Scientist: The target is protein GrpE from Dethiosulfovibrio.

Target sequence: MEEIKDLHDEEGREVQDEAACEVVGEDPSTDITDLESRIEELEEERDRFKELAARAQADLINYRTRMEREMSRTKELACERSALEMFPVLDNLDRVLQVKDGSDLDTVVEGIRMVRKQFLSALEALGVETVESVGKSFSPQYHEAIGMVEVEDEEQDGIVIDEFQTGYVLAGKVIRPAKVRVGSYKG

Starting minibinder: MSKKDKKKKKEIKAVLEFMLEFLKSAKEFVKNFAGGVPKAEDVIKMYDLLIKAIEELLKILDS

Modelled complex:
């Protein structure tokens, strides 16, 4: 406690204090006993807080250990899933690379278009989707307009006409907007 | 080579270059995030095979 005695001025029912003037009336042995009793109380309180702190620390360590284990397991499952989704992409890439010399450009192009399709499927299985653009209404959330194109049809006003860069969405969040040109009707 | 063939070739190159950049970034993410996990090394090898295959295709396309 603080400095000021809340005194009851007599035994137990009143408080007083300090009464600096009452010094002469007190037995030094009694003062020492009161201080020793107070020290014991404070030591018990300290030990209680030490025990509570140790328990909280142990709980924190146990929680952290469990979270680390769960994170490691999650990382392993994600690695396994990623590999399984990419195997078809690798298989198709190897197939294109096995095309013999002298094959025409159209054969190689179709091979690469198949690889692109497989890669996009793998991305989709991992939660990544492409932004729909050409033929859709322009949306600032999904598209970045890099220019306008004059259109003759009023219904094409505000419609995406061209796509110059593919956009991507992961779990509903736009990672990269598609870069597009937007139709503008002059009327 | 026709104008249509040049456009097809440019389109394919853009696809391959996007895949290459994505795979390189994914490889680095796995190394940084899951380094030390045994299955991460297998995934890194898978990305290396994909990257190598795409780089070979890009060389063929440029020749």
């Amino acid at each position: 406690m603080e400095e000021i005695k809340d005194l009851h001025d007599e035994e137990g029912r009143e408080v007083q204090d300090e009464a600096a003037c009452e010094v002469v009336g007190e037995d030094p042995s009694t003062d020492i006993t009161d201080l020793e009793s107070r020290i014991e109380e404070l030591e018990e309180e300290r030990d209680r807080f030490k025990e509570l702190a140790a328990r909280a620390q142990a709980d924190l360590i146990n929680y952290r250990t469990r979270m680390e284990r769960e994170m490691s397991r999650t990382k392993e499952l994600a690695c396994e899933r990623s590999a399984l989704e990419m195997f078809p992409v690798l298989d198709n890439l190897d197939r294109v690379l096995q095309v013999k010399d002298g094959s025409d450009l159209d054969t190689v192009v179709e091979g690469i278009r198949m690889v692109r399709k497989q890669f996009l499927s793998a991305l989709e299985a991992l939660g990544v989707e492409t932004v729909e653009s050409v033929g859709k209404s322009f949306s600032p959330q999904y598209h970045e307009a890099i220019g306008m194109v004059e259109v003759e049809d009023e219904e094409q006003d505000g419609i995406v006409i061209d796509e110059f860069q593919t956009g991507y969405v992961l779990a509903g969040k736009v990672i990269r907007p598609a870069k597009v040109r937007v139709g503008s009707y002059k009327g | 080579m026709s104008k249509k063939d040049k456009k097809k070739k440019k389109e394919i190159k853009a696809v391959l270059e996007f895949m290459l950049e994505f795979l390189k970034s994914a490889k680095e993410f796995v190394k940084n995030f899951a380094g030390g996990v045994p299955k991460a090394e297998d995934v890194i090898k898978m990305y290396d095979l994909l990257i190598k295959a795409i780089e070979e295709l890009l060389k063929i396309l440029d020749s």

All structures and effects on binding here are computed predictions, not measurements.

The first trial is F22I/A40R/A53G. Binder F22, in helix 1, rests against target F119 and L123. In helix 2, A40 grazes target C79 and A53 meets target L93. Is this likely to make the binder stickier?

Colleague: No, likely less sticky, so the start remains our baseline. The variant has no reliable predicted placement. Losing the aromatic ring, adding a bulky charge or loosening a helix with glycine could each contribute.

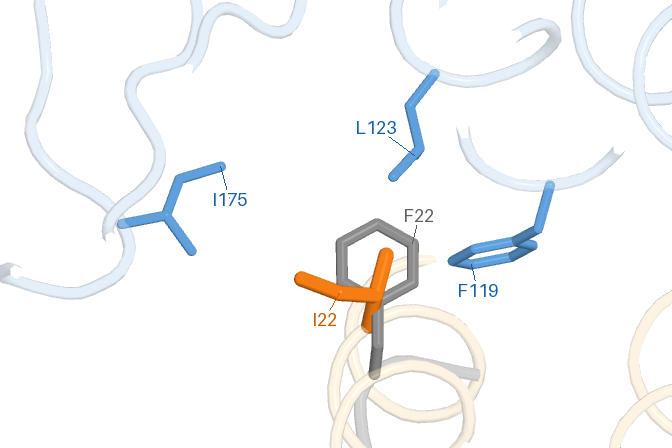
F22I near target F119, L123 and I175, with the old side chain gray, the new one orange and target residues blue. Throughout, dashed lines are the polar contacts of just the one model drawn; only those that persist from model to model count as bonds in the text.

Scientist: F22L/A34S changes the same phenylalanine, plus binder A34, which brushes target K75 and C79. Should it count as a gain-of-binding variant?

Colleague: No, it is predicted to lose binding. Its position on the target is uncertain. Leucine may fill the ring's space poorly, though the serine could also matter.

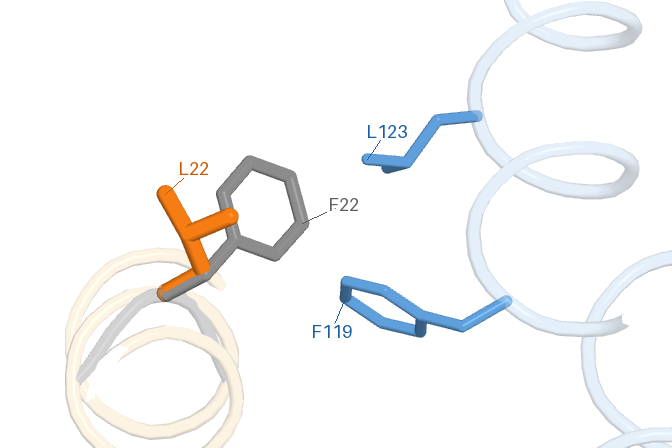
F22L, overlaid on the earlier pose, with target F119 and L123.

Scientist: F22Y/Y47W enlarges binder F22, beside target F119 and L123, and replaces Y47, which hydrogen-bonds to target S82. Would it outcompete the baseline?

Colleague: No, it would be expected to lose, and no dependable binding mode emerges. A hydroxyl may be unwelcome among those nonpolar residues, or tryptophan may fail to preserve the hydrogen bond.

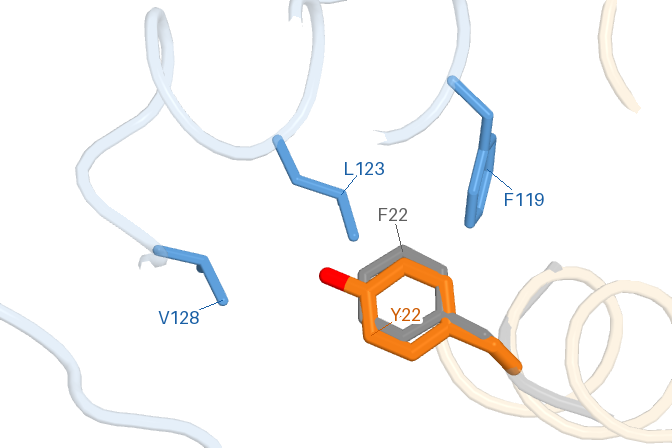
F22Y, overlaid on the earlier pose, with target F119, L123 and V128.

Scientist: Next is K8R/M19L/E56K. Binder K8 forms a salt bridge with target D106 and touches V109, M19 lies against target V115 and F119, and E56 meets target L97. Is this likely to be stickier?

Colleague: No, likely less sticky, with no trustworthy placement to explain why. Arginine keeps the positive charge, so the branched leucine or the charge reversal might be responsible, but none is isolated.

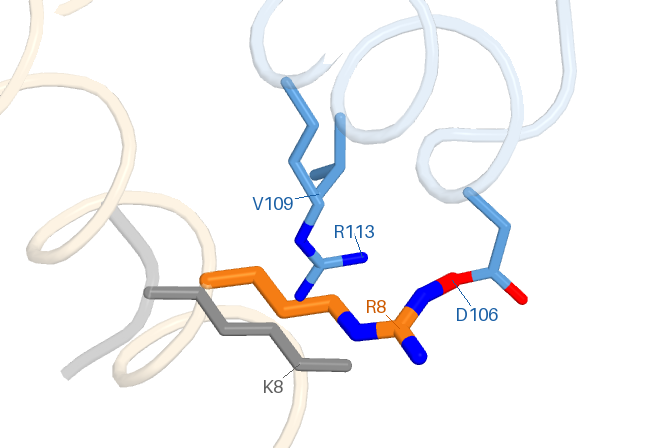
K8R with target D106, V109 and R113.

Scientist: A53V alone enlarges the binder alanine facing target L93. Does it gain binding?

Colleague: No, predicted binding is neutral, and it is not kept. Valine reaches target L93 and L97, but binder L16 loses target I112 and binder L50 loses target M86. These changes may cancel out.

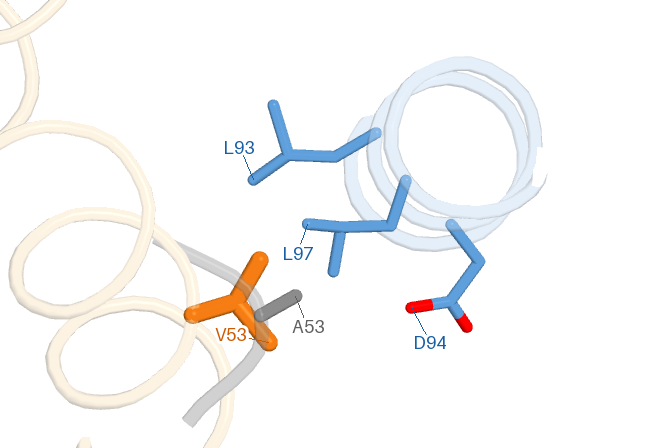
A53V with target L93, D94 and L97.

Scientist: Consider M19L/L50F/L57Y. Binder M19 contacts target V115 and F119, L50 nestles among target M86, V89 and L90, and L57 meets target L97. Would this outcompete the baseline?

Colleague: No, it is predicted to lose by a wide margin, without a convincing bound arrangement. Two aromatic rings may overcrowd the face of helix 2, although M19L could share the blame.

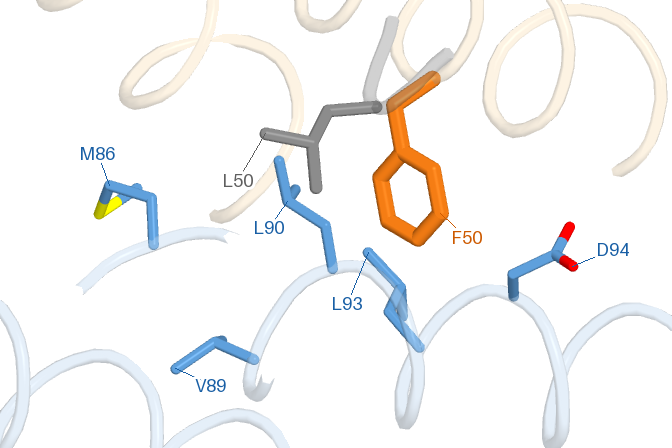
L50F with target M86, V89, L90, L93 and D94.

Scientist: K8I/F18L replaces the binder lysine paired with target D106 and the ring lying against target F119 and Y168. Is stickier binding likely?

Colleague: No, weaker binding is predicted, and the placement is unreliable. Removing the salt bridge, shrinking the aromatic contact or both might account for it.

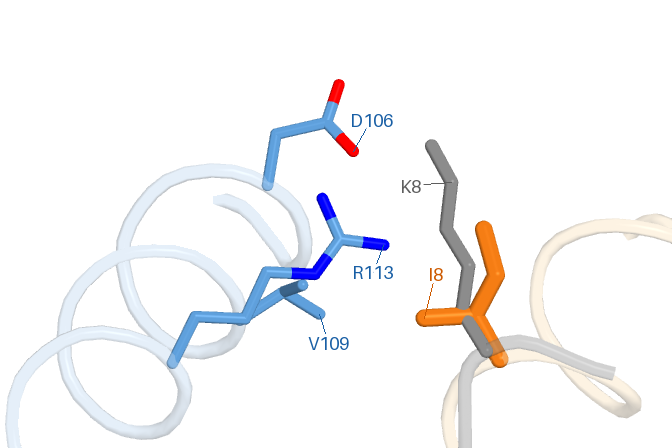
K8I, overlaid on the earlier pose, with target D106, V109 and R113.

Scientist: F22Y/Y47L/E56L changes the binder's ring beside target F119 and L123, its hydrogen-bond partner for target S82, and its glutamate against target L97. Is this a gain-of-binding variant?

Colleague: No, it shows a large predicted loss, with no clear docking position. Leucine cannot make the tyrosine's hydrogen bond, which may matter, but the other mutations cloud that reading.

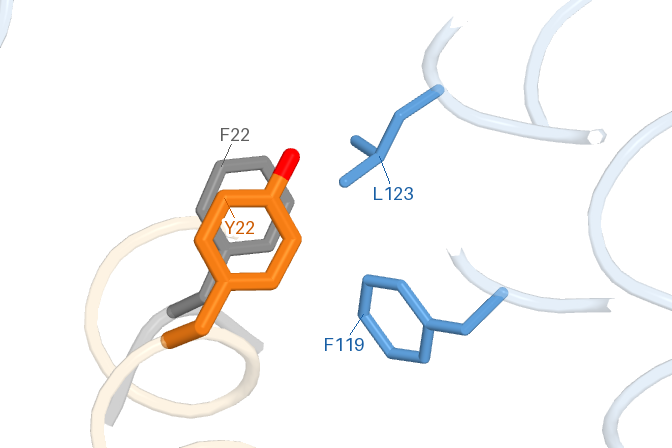
F22Y with target F119 and L123.

Scientist: I12G removes a binder side chain in helix 1 that rests on target V109 and I112. Would it outcompete the baseline?

Colleague: Yes, it is predicted to, and it becomes the baseline. Glycine only grazes target I112, while binder L61 now reaches that residue. Glycine usually destabilizes helices, but here removing bulk may let the binder settle more comfortably.

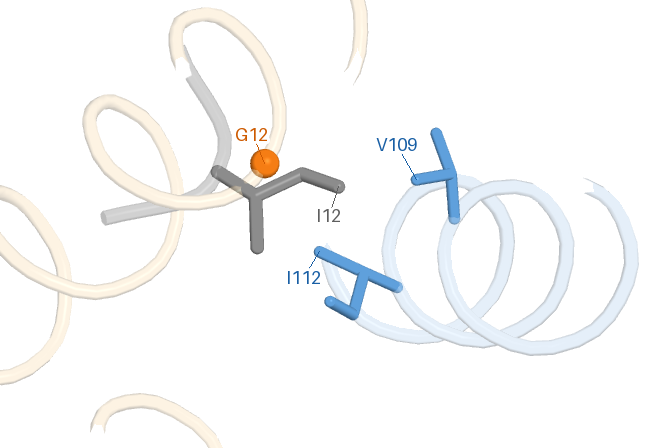
I12G with target V109 and I112.

Scientist: Now F18I/E21Y/F33W. Binder F18 contacts target F119, Y168 and R176, and E21 skims target R176. F33 lies against target K75 and makes a backbone hydrogen bond to it. Is this likely to be stickier?

Colleague: No, likely unchanged, so the baseline stays. Binder I18 retains only faint contacts, but Y21 leans on target R176 and hydrogen-bonds to the backbone of target I175. Binder W33 keeps the old contacts and adds target A78, while binder A34 gains target K75. Those additions may offset the lost ring.

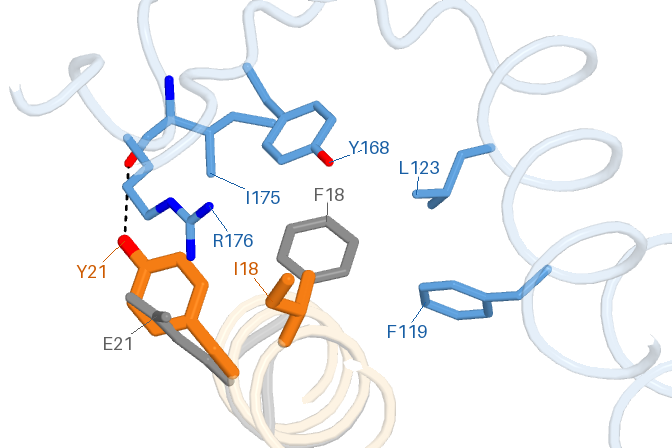
F18I/E21Y with target F119, L123, Y168, I175 and R176.

Scientist: F33M alone replaces that binder ring against target K75. Should we expect a gain of binding?

Colleague: No, computed binding is neutral, and F33 stays. The packing against target K75 goes, the backbone hydrogen bond survives, and binder E56 regains target L97. The ring therefore seems dispensable.

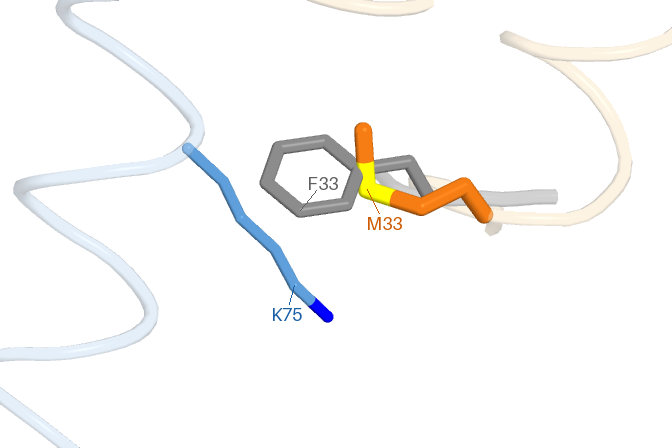
F33M with target K75.

Scientist: K39M changes the binder lysine in helix 2 that touches target E76. Would it outcompete the baseline?

Colleague: Plausibly not; the predictions look evenly matched, so lysine stays. Methionine shifts to target C79 and E80, apparently trading one contact patch for a comparable one.

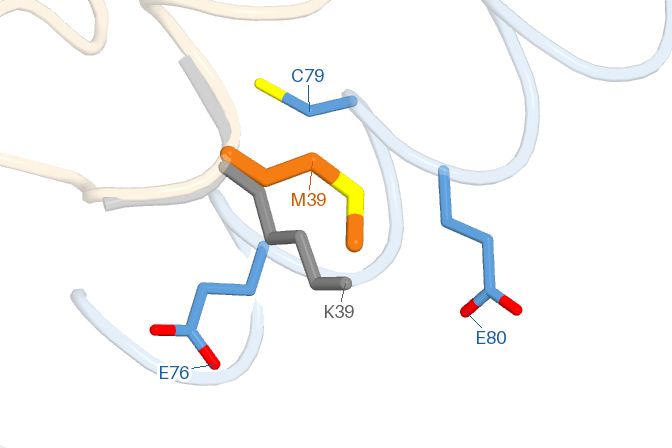
K39M with target E76, C79 and E80.

Scientist: Next is K8L/F22M/M46L. Binder K8 pairs with target D106 and touches V109, F22 contacts target F119, L123 and V128, and M46 meets target M86 and F87. Is this likely to make the binder stickier?

Colleague: Yes, likely stickier, and all three enter the baseline. Binder L8 covers target L105, D106 and V109, while binder K4 takes over the salt bridge. Binder M22 keeps target F119 and reaches Y168 and I175, and binder L46 adds target A83 and L90. Flexible methionine may fit where isoleucine, leucine and tyrosine do not, but the accompanying mutations and the baseline differ, so no single change earns the credit.

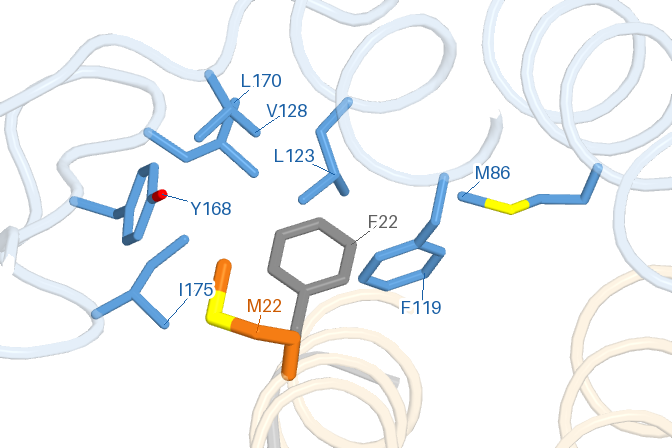
F22M with target M86, F119, L123, V128, Y168, L170 and I175.

Scientist: L16Y/K39V/L49R alters binder residues touching target I112, C79 and L90, respectively. Should it be considered a gain-of-binding variant?

Colleague: No, predicted binding falls sharply, and the variant cannot be placed reliably. Tyrosine might crowd the interface, arginine brings charge to a nonpolar patch, and valine favors helices less than lysine does. Any could contribute.

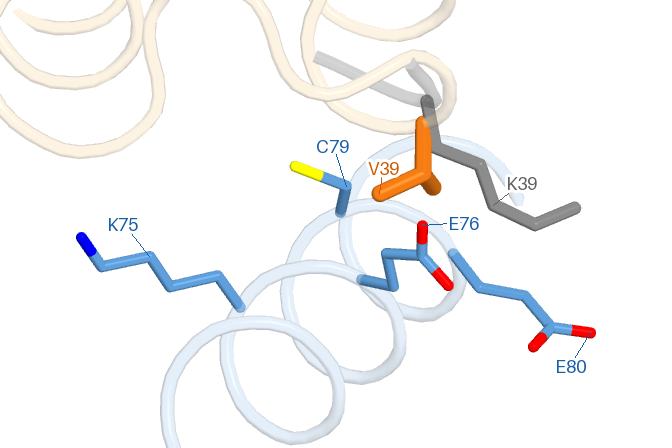
K39V, overlaid on the earlier pose, with target K75, E76, C79 and E80.

Scientist: V15I/A26M changes helix 1, where binder V15 touches target I112 and R116, and A26 has no consistent contact. Would it outcompete the baseline?

Colleague: Yes, it is expected to, and both mutations carry forward. Binder I15 adds target R113, while binder M26 spans target M86 and L123. The larger side chains probably fill unused space, though their contributions cannot be separated.

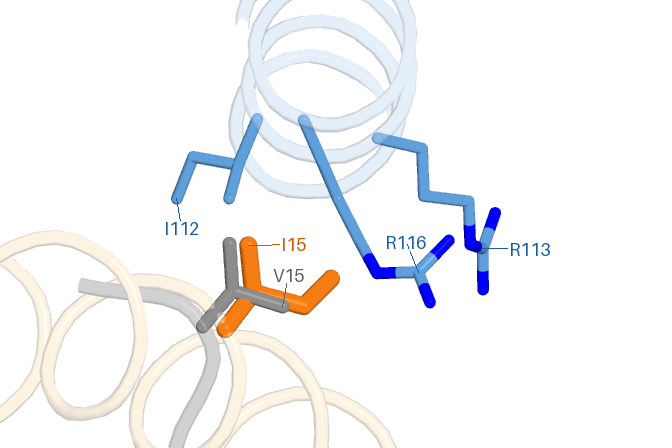
V15I with target I112, R113 and R116.

Scientist: F29E replaces a binder ring resting on target L170 and K173. Is it likely to be stickier?

Colleague: No, likely unchanged, and it is not kept. Glutamate gives up target L170 but forms a salt bridge with target K173, seemingly an even exchange.

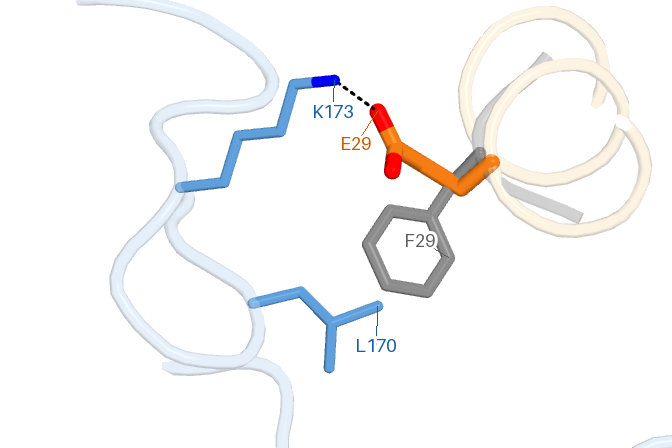
F29E with target L170 and K173.

Scientist: Consider K39M/L50I. Binder K39 now touches target E76 and forms a salt bridge with E80, while binder L50 contacts target M86, V89 and L90. Does this gain binding?

Colleague: No, predicted binding is neutral, so the baseline stands. Binder M39 lies against target C79 and E80 without the salt bridge, and binder I50 loses target V89. Neither lost contact appears essential.

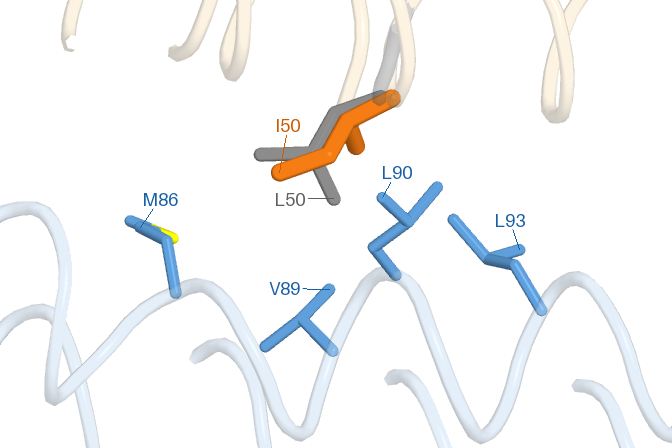
L50I with target M86, V89, L90 and L93.

Scientist: Which design is best overall?

Colleague: The one carrying K8L/I12G/V15I/F22M/A26M/M46L. It is predicted to bind far better than the start, with a confidently modelled interface.

Final sequence: MSKKDKKLKKEGKAILEFMLEMLKSMKEFVKNFAGGVPKAEDVIKLYDLLIKAIEELLKILDS

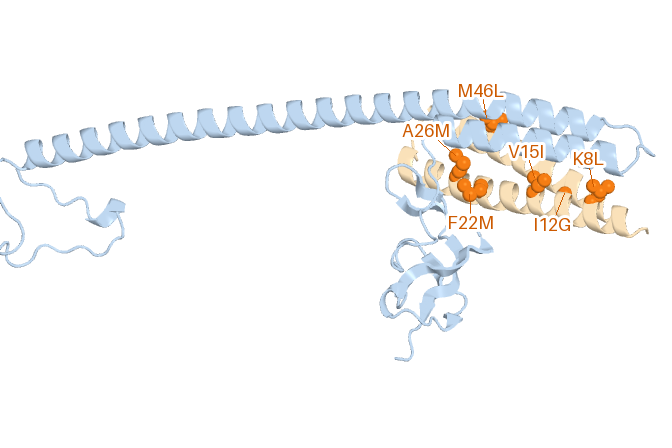
The final complex, with the target pale blue, the binder pale orange and side chains that differ from the start as orange spheres.

Scientist: What does this target want from a binder?

Colleague: The predictions favor two helices with a closely fitted, largely nonpolar face. On binder helix 1, L8, I15 and L16 cover the target stretch from L105 to R116, with tiny glycine preferred to isoleucine at position 12. Aromatic F18 and flexible M19 and M22 gather around target F119, and binder M26 bridges target M86 and L123. On helix 2, aliphatic L46, L49, L50, I54 and L57 follow the target from A83 to L97.

Polar contacts complete the modelled interface: binder K4, E11 and E21 pair with target D106, R113 and R176, and binder Y47 hydrogen-bonds to target S82. Binder positions 29, 33 and 39 tolerate the replacements tried.

The predictions disfavor combinations that put aromatic bulk at binder positions 16, 50 or 57, arginine at 49, leucine at 19, or isoleucine, leucine or tyrosine at 22, as well as those replacing Y47. Those warnings all come from grouped mutations, so they are tentative for any one position.